# Minibinder design against CcmA

The target is the integral membrane protein CcmA from Spirochaetaceae.

Target sequence: MSSSFDKSVLEHTRTRLGSQTFLKGELKFDSSMRISGRFQGKISSGGFLYIEEGAEIEADLFVQDVVVGGTVRGNIEAQGMVEMLDSAKIYGNVRSAKLRIADGVIFEGRCEMIRKAESVDIFSSPVKELRENIQNGD

Starting binder sequence: QKFDSITLIPINDTDAEIDIEVNQEKQTIKVKASNAKPGDTFTLIIKLKDKDGNEQKYKIKFEFDKDGKAEIIDITPLQ

This is the structural model for those sequences.
Amino acid sequence: MSSSFDKSVLEHTRTRLGSQTFLKGELKFDSSMRISGRFQGKISSGGFLYIEEGAEIEADLFVQDVVVGGTVRGNIEAQGMVEMLDSAKIYGNVRSAKLRIADGVIFEGRCEMIRKAESVDIFSSPVKELRENIQNGD
Amino acid sequence: QKFDSITLIPINDTDAEIDIEVNQEKQTIKVKASNAKPGDTFTLIIKLKDKDGNEQKYKIKFEFDKDGKAEIIDITPLQ
């Protein structure tokens, strides 16, 4: 199984909270969403979240996977992957099963890797790939 | 503004690209679609909470025309 984030999910994310949004409260969804506005509060999802460049998020995030291209002030908990694009600015703690950080990211917080029960496949994963999942952030 | 926080639960089970704009200060919600088929629908569950903790919850269903313009076809108060 590839540990790479599946880019096809980004291309099929069809619901967007637009750039003119200014919202305080809670966003809940089970599918995929893109966000590019200003949001304060809490985001909860069993699905995928893409935070676009220019987005200003002051929230705790509880998601399956997230790609960050904008600014997040708050804690991120992802059951799967957190990927930080080169435009990302994250101020808060991150817990995830897998973390990818591009060059140029501003990340100020602690990182904790979570290990999914029964989901680590040491027979099919190269040692290098497993190490990257734990040490991503260099 | 009268509402202190808003819970937004979008449900898109179409192939259309749905754009939602929510401006809490202006108390506006705009919904539009790209690549919508006439008759495609989108559901938005919204919960409004004021500073006293009073809550109002609604399920709003939108239907799109061929140009992606949304029309509200149902509003159902929820408990």

Nothing here is measured: all structures and effects on binding are computed predictions.

## The binder's contact strands and adjoining loops

Round 1 makes the binder replacements I9E, P10Q, D19Q and Q24Y, and predicted affinity falls sharply. In the parent sequence (the best design so far), strand 1 residue Ile9 rests on target Lys28, and Pro10 on target Thr15, Leu27 and Met33. Asp19 in strand 2 forms a salt bridge with target Arg16, and loop residue Gln24 hydrogen-bonds to the target backbone. The variant cannot be placed reliably, and no single replacement can be blamed.

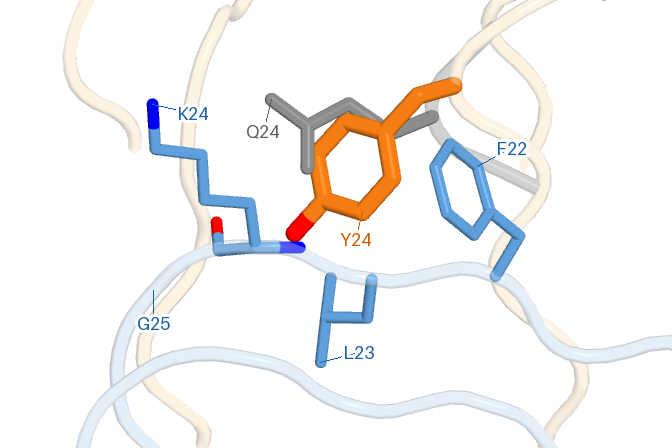
Q24Y overlaid on the parent pose near target Phe22 and Lys24, with the old side chain gray, the new one orange and target residues blue. These views use one predicted model apiece and draw its polar contacts as dashes; only those that persist from model to model count as bonds in the text.

Round 2 combines T7K, L8Y, D15Y and E21N, giving a variant predicted to bind far worse. The parent's Thr7 and Leu8 lie along target Glu26 to Lys28, its Glu21 hydrogen-bonds to target Gln20 and Thr21, and its loop residue Asp15 only grazes target Arg14. No dependable arrangement emerges to show what the new side chains do.

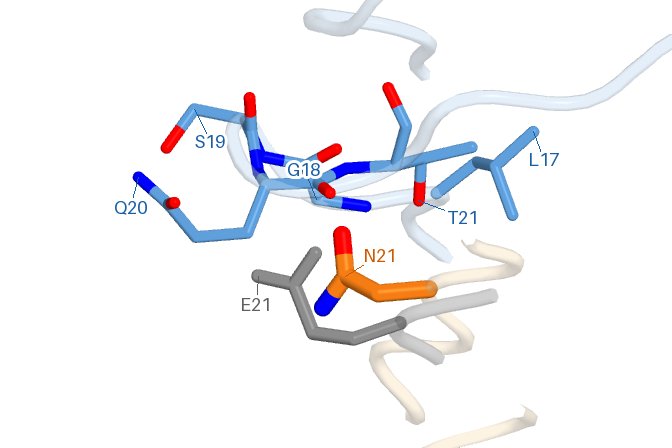
E21N superimposed on the parent pose, beside target Gly18, Gln20 and Thr21.

With E21D in round 3, predicted binding is essentially unchanged, and the parent sequence stays. The shorter acid in strand 2 still meets target Gly18 and Gln20 but gives up the hydrogen bonds to target Thr21, which suggests that they contribute little. Binder Leu8 also loses its contact with target Leu27.

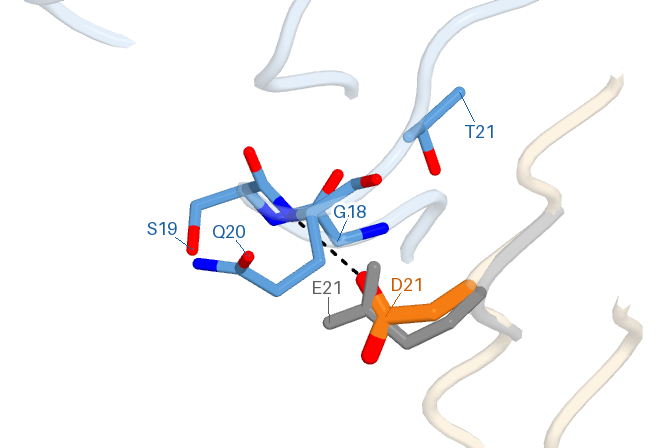
E21D beside target Gly18, Ser19, Gln20 and Thr21.

Round 4 introduces L8K, N12H, E17Q and E25H, and predicted binding is greatly reduced. In the parent, Leu8 sits against target Leu27, Asn12 hydrogen-bonds to target Thr15, Glu17 brushes target Arg14 and Glu25 leans on target Phe22. A lysine charge beside a target leucine is a plausible liability, but the variant's position is too uncertain to confirm this.

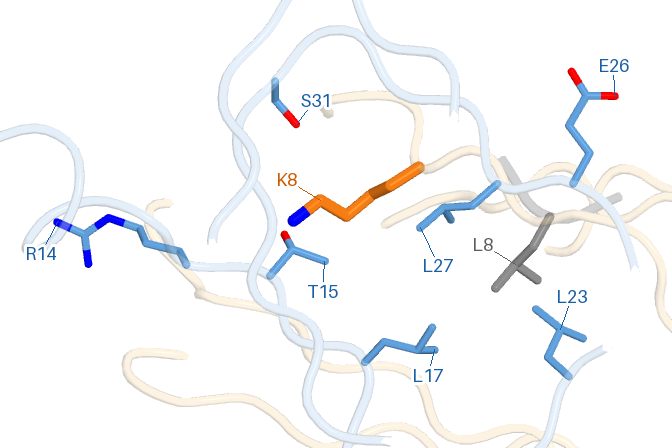
L8K overlaid on the parent pose, near target Leu17, Leu23 and Leu27.

In round 5, N12Y lowers predicted affinity steeply. Tyrosine keeps this loop position's hydrogen bond to target Thr15 and adds contact with target Arg14, but strand 1 slips by two residues. Binder Asp4 and Ile6 now pair with target Glu26 and Lys28, and the backbone bonds from binder Ile6 to target Lys24 and from binder Leu8 to target Glu26 disappear. This change of register probably outweighs the local gain.

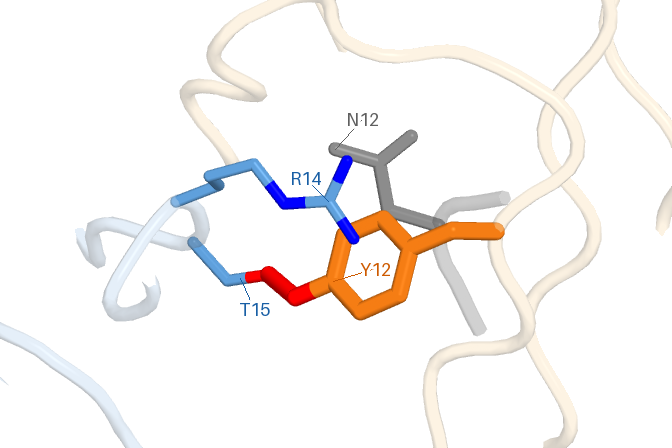
N12Y beside target Arg14 and Thr15, with the parent binder laid onto the new pose.

Round 6 brings L8K, I18Y, E21D and Q24M, and the result is predicted to bind much worse, with no trustworthy placement. Parent residues Leu8, Ile18 and Gln24 all make backbone hydrogen bonds to the target, and new side chains can disturb such pairing indirectly. Since E21D is tolerated alone, suspicion falls on the other three or on the combination.

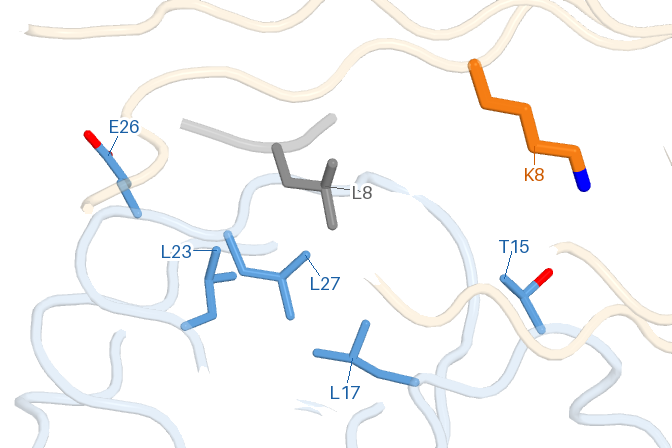
L8K superimposed on the parent pose, with target Leu17, Leu23, Glu26 and Leu27.

D4N, I6T, L8Y and A16L follow in round 7, where predicted affinity drops heavily. The parent's Asp4 and Ala16 hardly reach the target, whereas its Ile6 and Leu8 meet target Leu23 and Leu27. Putting hydroxyl-bearing side chains on that nonpolar surface may be the problem, although the modelled complex is too uncertain to tell.

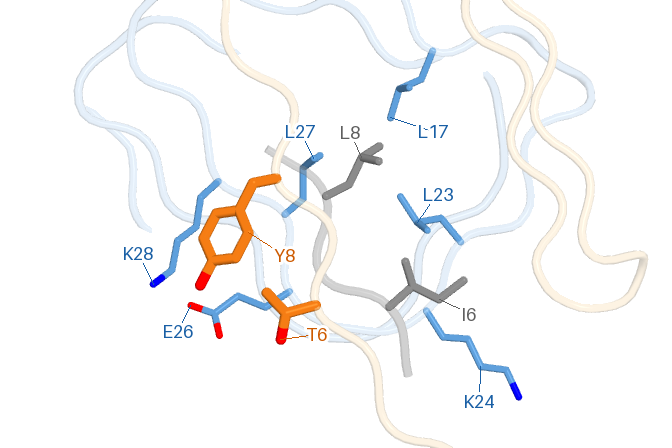
L8Y and I6T near target Leu17, Leu23, Glu26 and Leu27.

## Binder strand 2 along target Arg14 to Phe22

Round 8 tests E17D, N23Q, Q24E and E25I, and predicted binding is reduced. Binder Asp17 gains a salt bridge with target Arg14, but Gln23 and Ile25 find no lasting partner. Binder Glu24 rests on target Phe22 without the hydrogen bonds that Gln24 makes to the backbone of target Phe22 and Lys24. The loosened loop seems to cost more than the salt bridge returns.

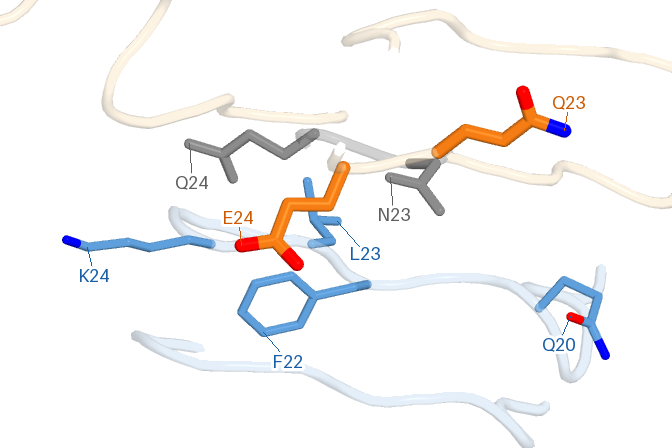
Q24E and N23Q beside target Gln20, Phe22 and Lys24.

The round 9 variant, carrying I9Q, I18K, I20V and E21Q, is predicted to bind worse. Most contacts survive: binder Gln9 still touches target Lys28, positions 18 and 20 keep their backbone pairing, and Gln21 bonds to the target backbone. The smaller Val20 no longer reaches target Leu17, one possible contributor among four simultaneous changes.

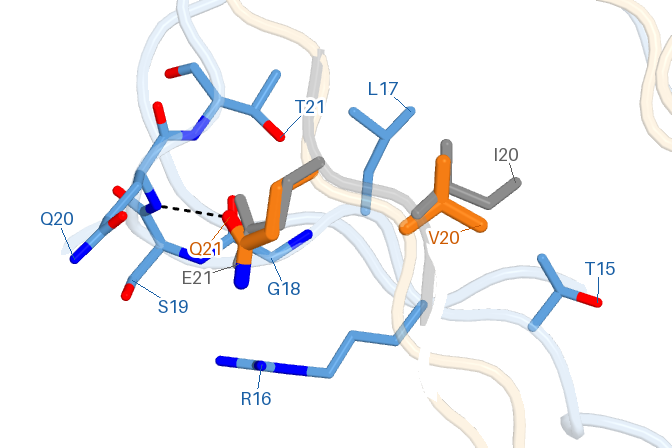
E21Q and I20V along target Thr15 to Thr21.

Round 10 applies T7F, A16S, V22T and E25W, and predicted affinity falls a long way. In the parent, Val22 uses its backbone to bond with target Thr21 and Phe22, Thr7 lies on target Glu26 and Lys28, and Glu25 touches target Phe22. The variant finds no convincing position, so its contacts offer no explanation.

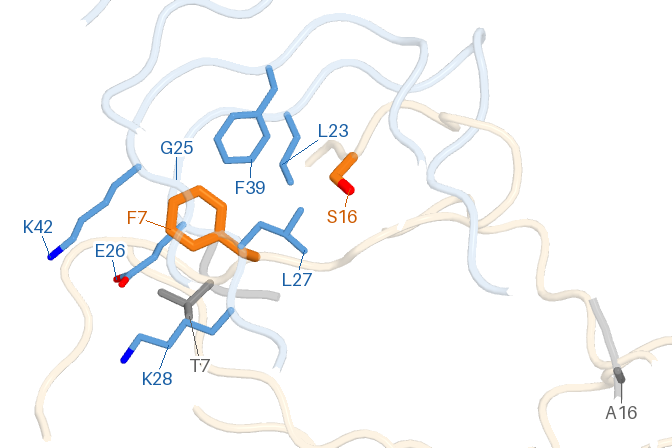
T7F and A16S overlaid on the parent pose, with target Glu26, Leu27 and Lys28.

## Binder strand 1 and the loop that follows it

In round 11, L8H alone reduces predicted binding severely and leaves the binder without a reliable placement. The parent's Leu8 pairs with the backbone of target Glu26 and Lys28 and sets its side chain against target Leu27. A polar, flat imidazole probably suits this aliphatic spot poorly. Position 8 is thus sensitive in its own right, which may help explain the earlier lysine and tyrosine variants.

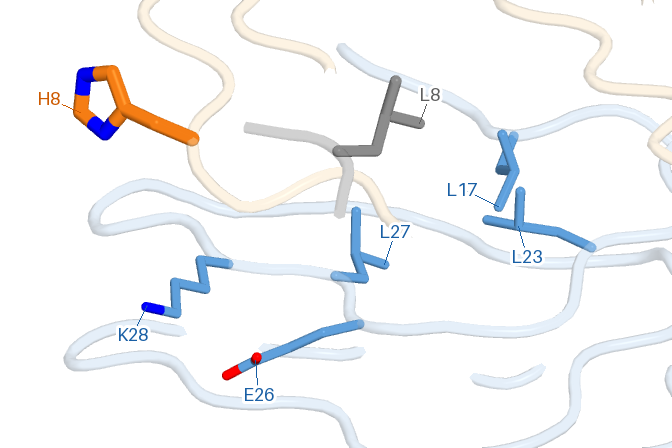
L8H superimposed on the parent pose, among target Leu17, Leu23 and Leu27.

Round 12 joins I6L, T7Y, L8M and A16Y, and this design is predicted to bind far worse. Three consecutive strand 1 residues that meet target Leu23 to Lys28 change at once, and no well-defined complex results. Keeping positions 6 and 8 nonpolar is apparently not enough in this combination.

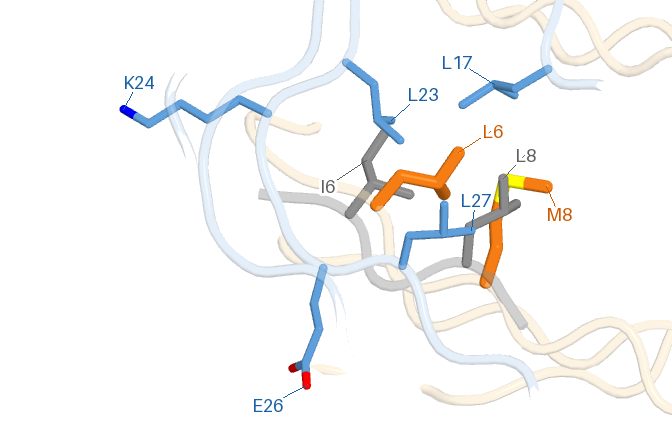
L8M and I6L overlaid on the parent pose, near target Leu17, Leu23 and Leu27.

Round 13 combines I6M, P10V, E17L and I18V, and predicted affinity rises. Binder Val10 keeps proline's contacts with target Thr15 and Met33, drops the one with Leu27, and adds a backbone hydrogen bond to target Lys28. Proline has no amide hydrogen to donate, so valine plausibly extends the strand pairing.

Binder Leu17 now lies against target Arg14, while Met6 and Val18 preserve their backbone bonds, although Met6 lacks the old contact with target Leu23. Binder Ile20 and Phe42 gain contact with target Thr15, and binder Ile9 with target Leu130. No replacement can be credited separately, and all four enter the new parent sequence.

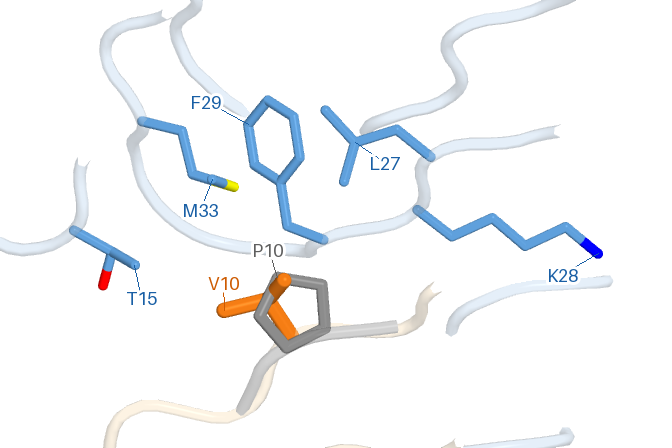
P10V near target Thr15, Lys28 and Met33, with the earlier binder laid onto the new pose.

T14S, in round 14, leaves predicted binding about the same and is not carried forward. This loop position bonds to target Arg14 through its backbone, which serine does as readily as threonine. Contacts from binder Ile9 and Ile45 to target Leu130 and Ile134 vanish at no evident cost.

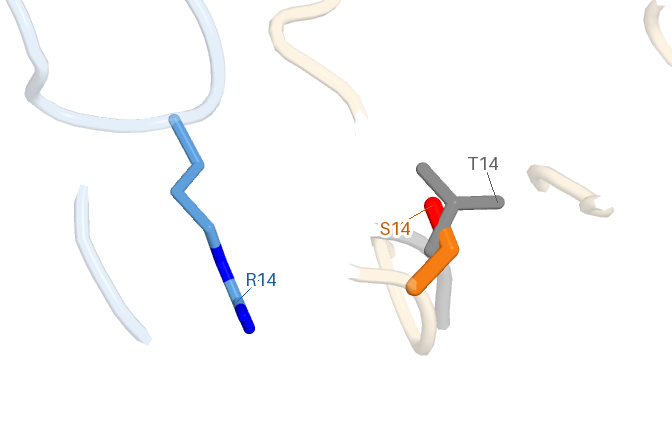
T14S beside target Arg14.

Round 15 makes the replacement T7I, which is predicted to bind worse. Threonine touches target Glu26 and Lys28, whereas isoleucine touches only Glu26. A small polar side chain may suit these charged neighbours better than a hydrocarbon. The contacts with target Leu130 and Ile134 also go, but round 14 suggests that they matter little.

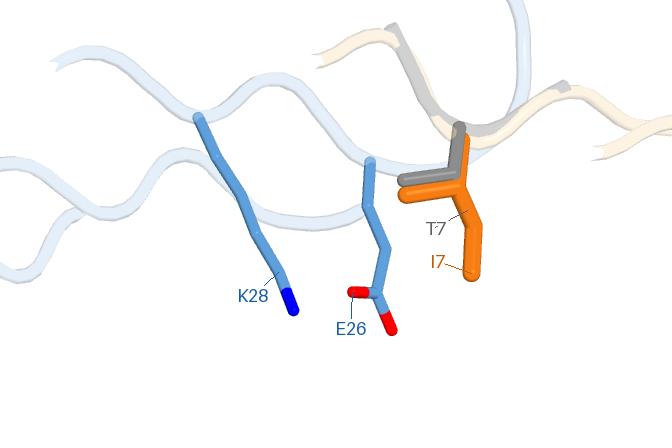
T7I beside target Glu26 and Lys28.

## Both binder strands and the loop beside target Phe22

With N12D, A16L, V18M and I20V in round 16, predicted affinity falls. Binder Asp12 trades the hydrogen bond to target Thr15 for a salt bridge with target Arg14 and a bond to target Ser31, while Leu16 stays peripheral. Binder Met18 gains contact with target Thr15 as Val20 loses it, and binder Glu21 lets go of the backbone of target Gln20 and Thr21. Val20 does reach target Leu17 here, so losing that contact cannot explain both I20V variants.

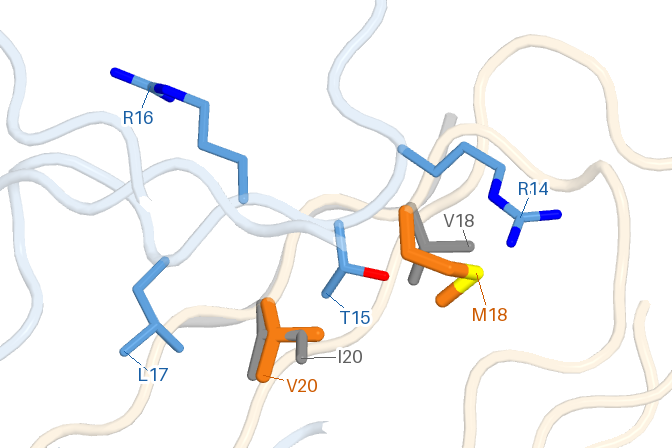
I20V and V18M along target Arg14, Thr15, Arg16 and Leu17.

Round 17 tests Q24I, and predicted binding is improved. In this binder loop, isoleucine keeps the backbone pairing with target Phe22 and the contact with target Lys24. It gives up glutamine's hydrogen bond to the Lys24 backbone and settles against Phe22. The aromatic ring and the lysine's hydrocarbon stem probably reward a branched nonpolar partner. Contacts with target Leu130 and Ile134 are lost here too, and Q24I joins the parent sequence.

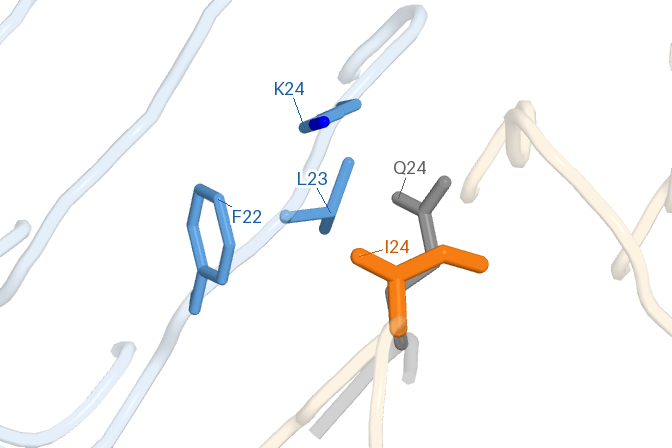
Q24I beside target Phe22, Leu23 and Lys24.

Round 18 repeats T7I on the updated parent, and predicted affinity declines. This time both threonine and isoleucine touch only target Glu26, so the contacts do not explain the result. The loss of target Lys28 in round 15 cannot be the common cause, though a preference for a small polar residue remains plausible.

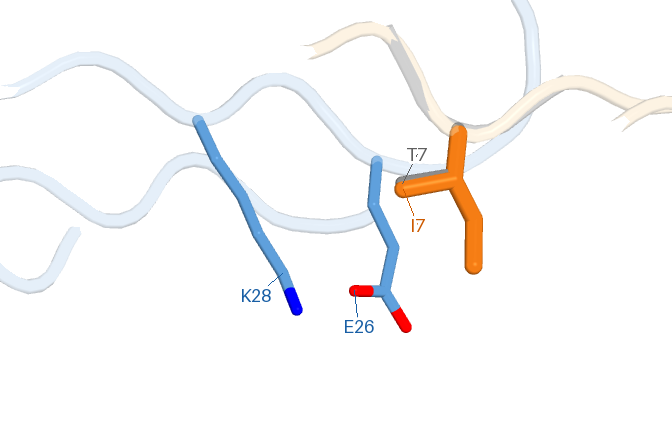
T7I with target Glu26 and Lys28.

In round 19, E21D makes no appreciable difference to predicted binding and is not kept. Like glutamate, aspartate rests on target Gly18 and Gln20 and bonds to the Gln20 backbone, so either length of acid appears to serve.

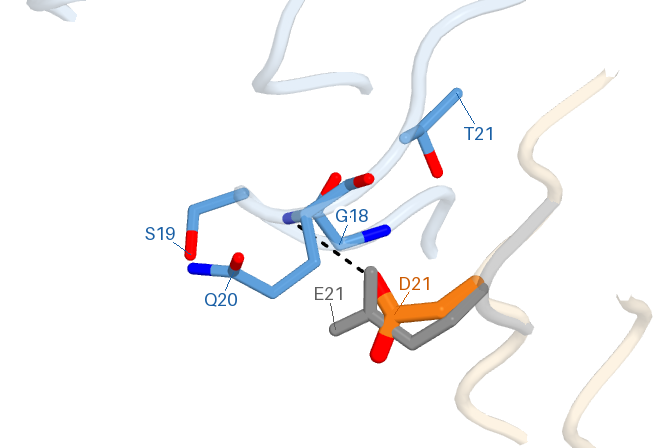
E21D with target Gly18, Ser19, Gln20 and Thr21.

## The whole interface

The best design overall comes from round 17. It carries I6M, P10V, E17L, I18V and Q24I and is predicted to bind better than the starting binder.

Final binder sequence: QKFDSMTLIVINDTDALVDIEVNIEKQTIKVKASNAKPGDTFTLIIKLKDKDGNEQKYKIKFEFDKDGKAEIIDITPLQ

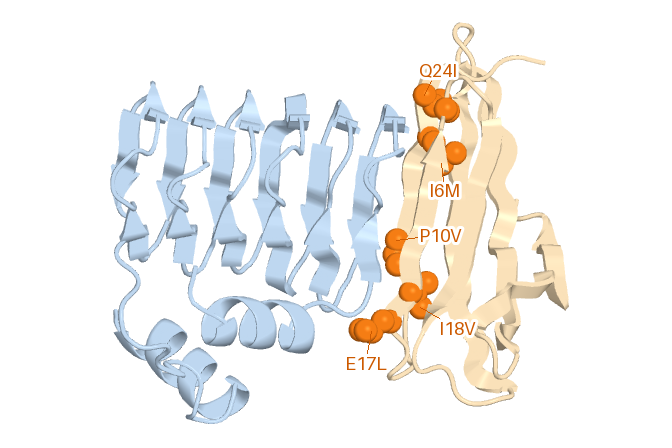
The final complex, with the target pale blue, the binder pale orange and side chains that differ from the start as orange spheres.

The predictions favor a binder that pairs two strands with the CcmA backbone. Binder positions 6, 8 and 10 bond to target Lys24, Glu26 and Lys28, while positions 18, 20, 22 and 24 bond to target Arg14, Arg16, Gly18 and Phe22.

Nonpolar side chains are favored at these binder positions. The clearest evidence is for leucine at 8, against target Leu23 and Leu27, and isoleucine at 24, against target Phe22 and Lys24. Valine in place of proline at 10 is supported only together with Met6, Leu17 and Val18. Isoleucine at 20 covers target Thr15 and Leu17 and looks worth keeping, though it is never changed alone. Among the binder's polar positions, the predictions favor threonine at 7 and asparagine at 12, and accept either acid at 21.

The replacements to avoid on predicted grounds are histidine at 8, isoleucine at 7 and tyrosine at 12, with other changes at 8 also suspect. New salt bridges to target Arg14 do not rescue the variants that carry them, so added contacts seem worthwhile only when the backbone pairing and nonpolar packing stay intact.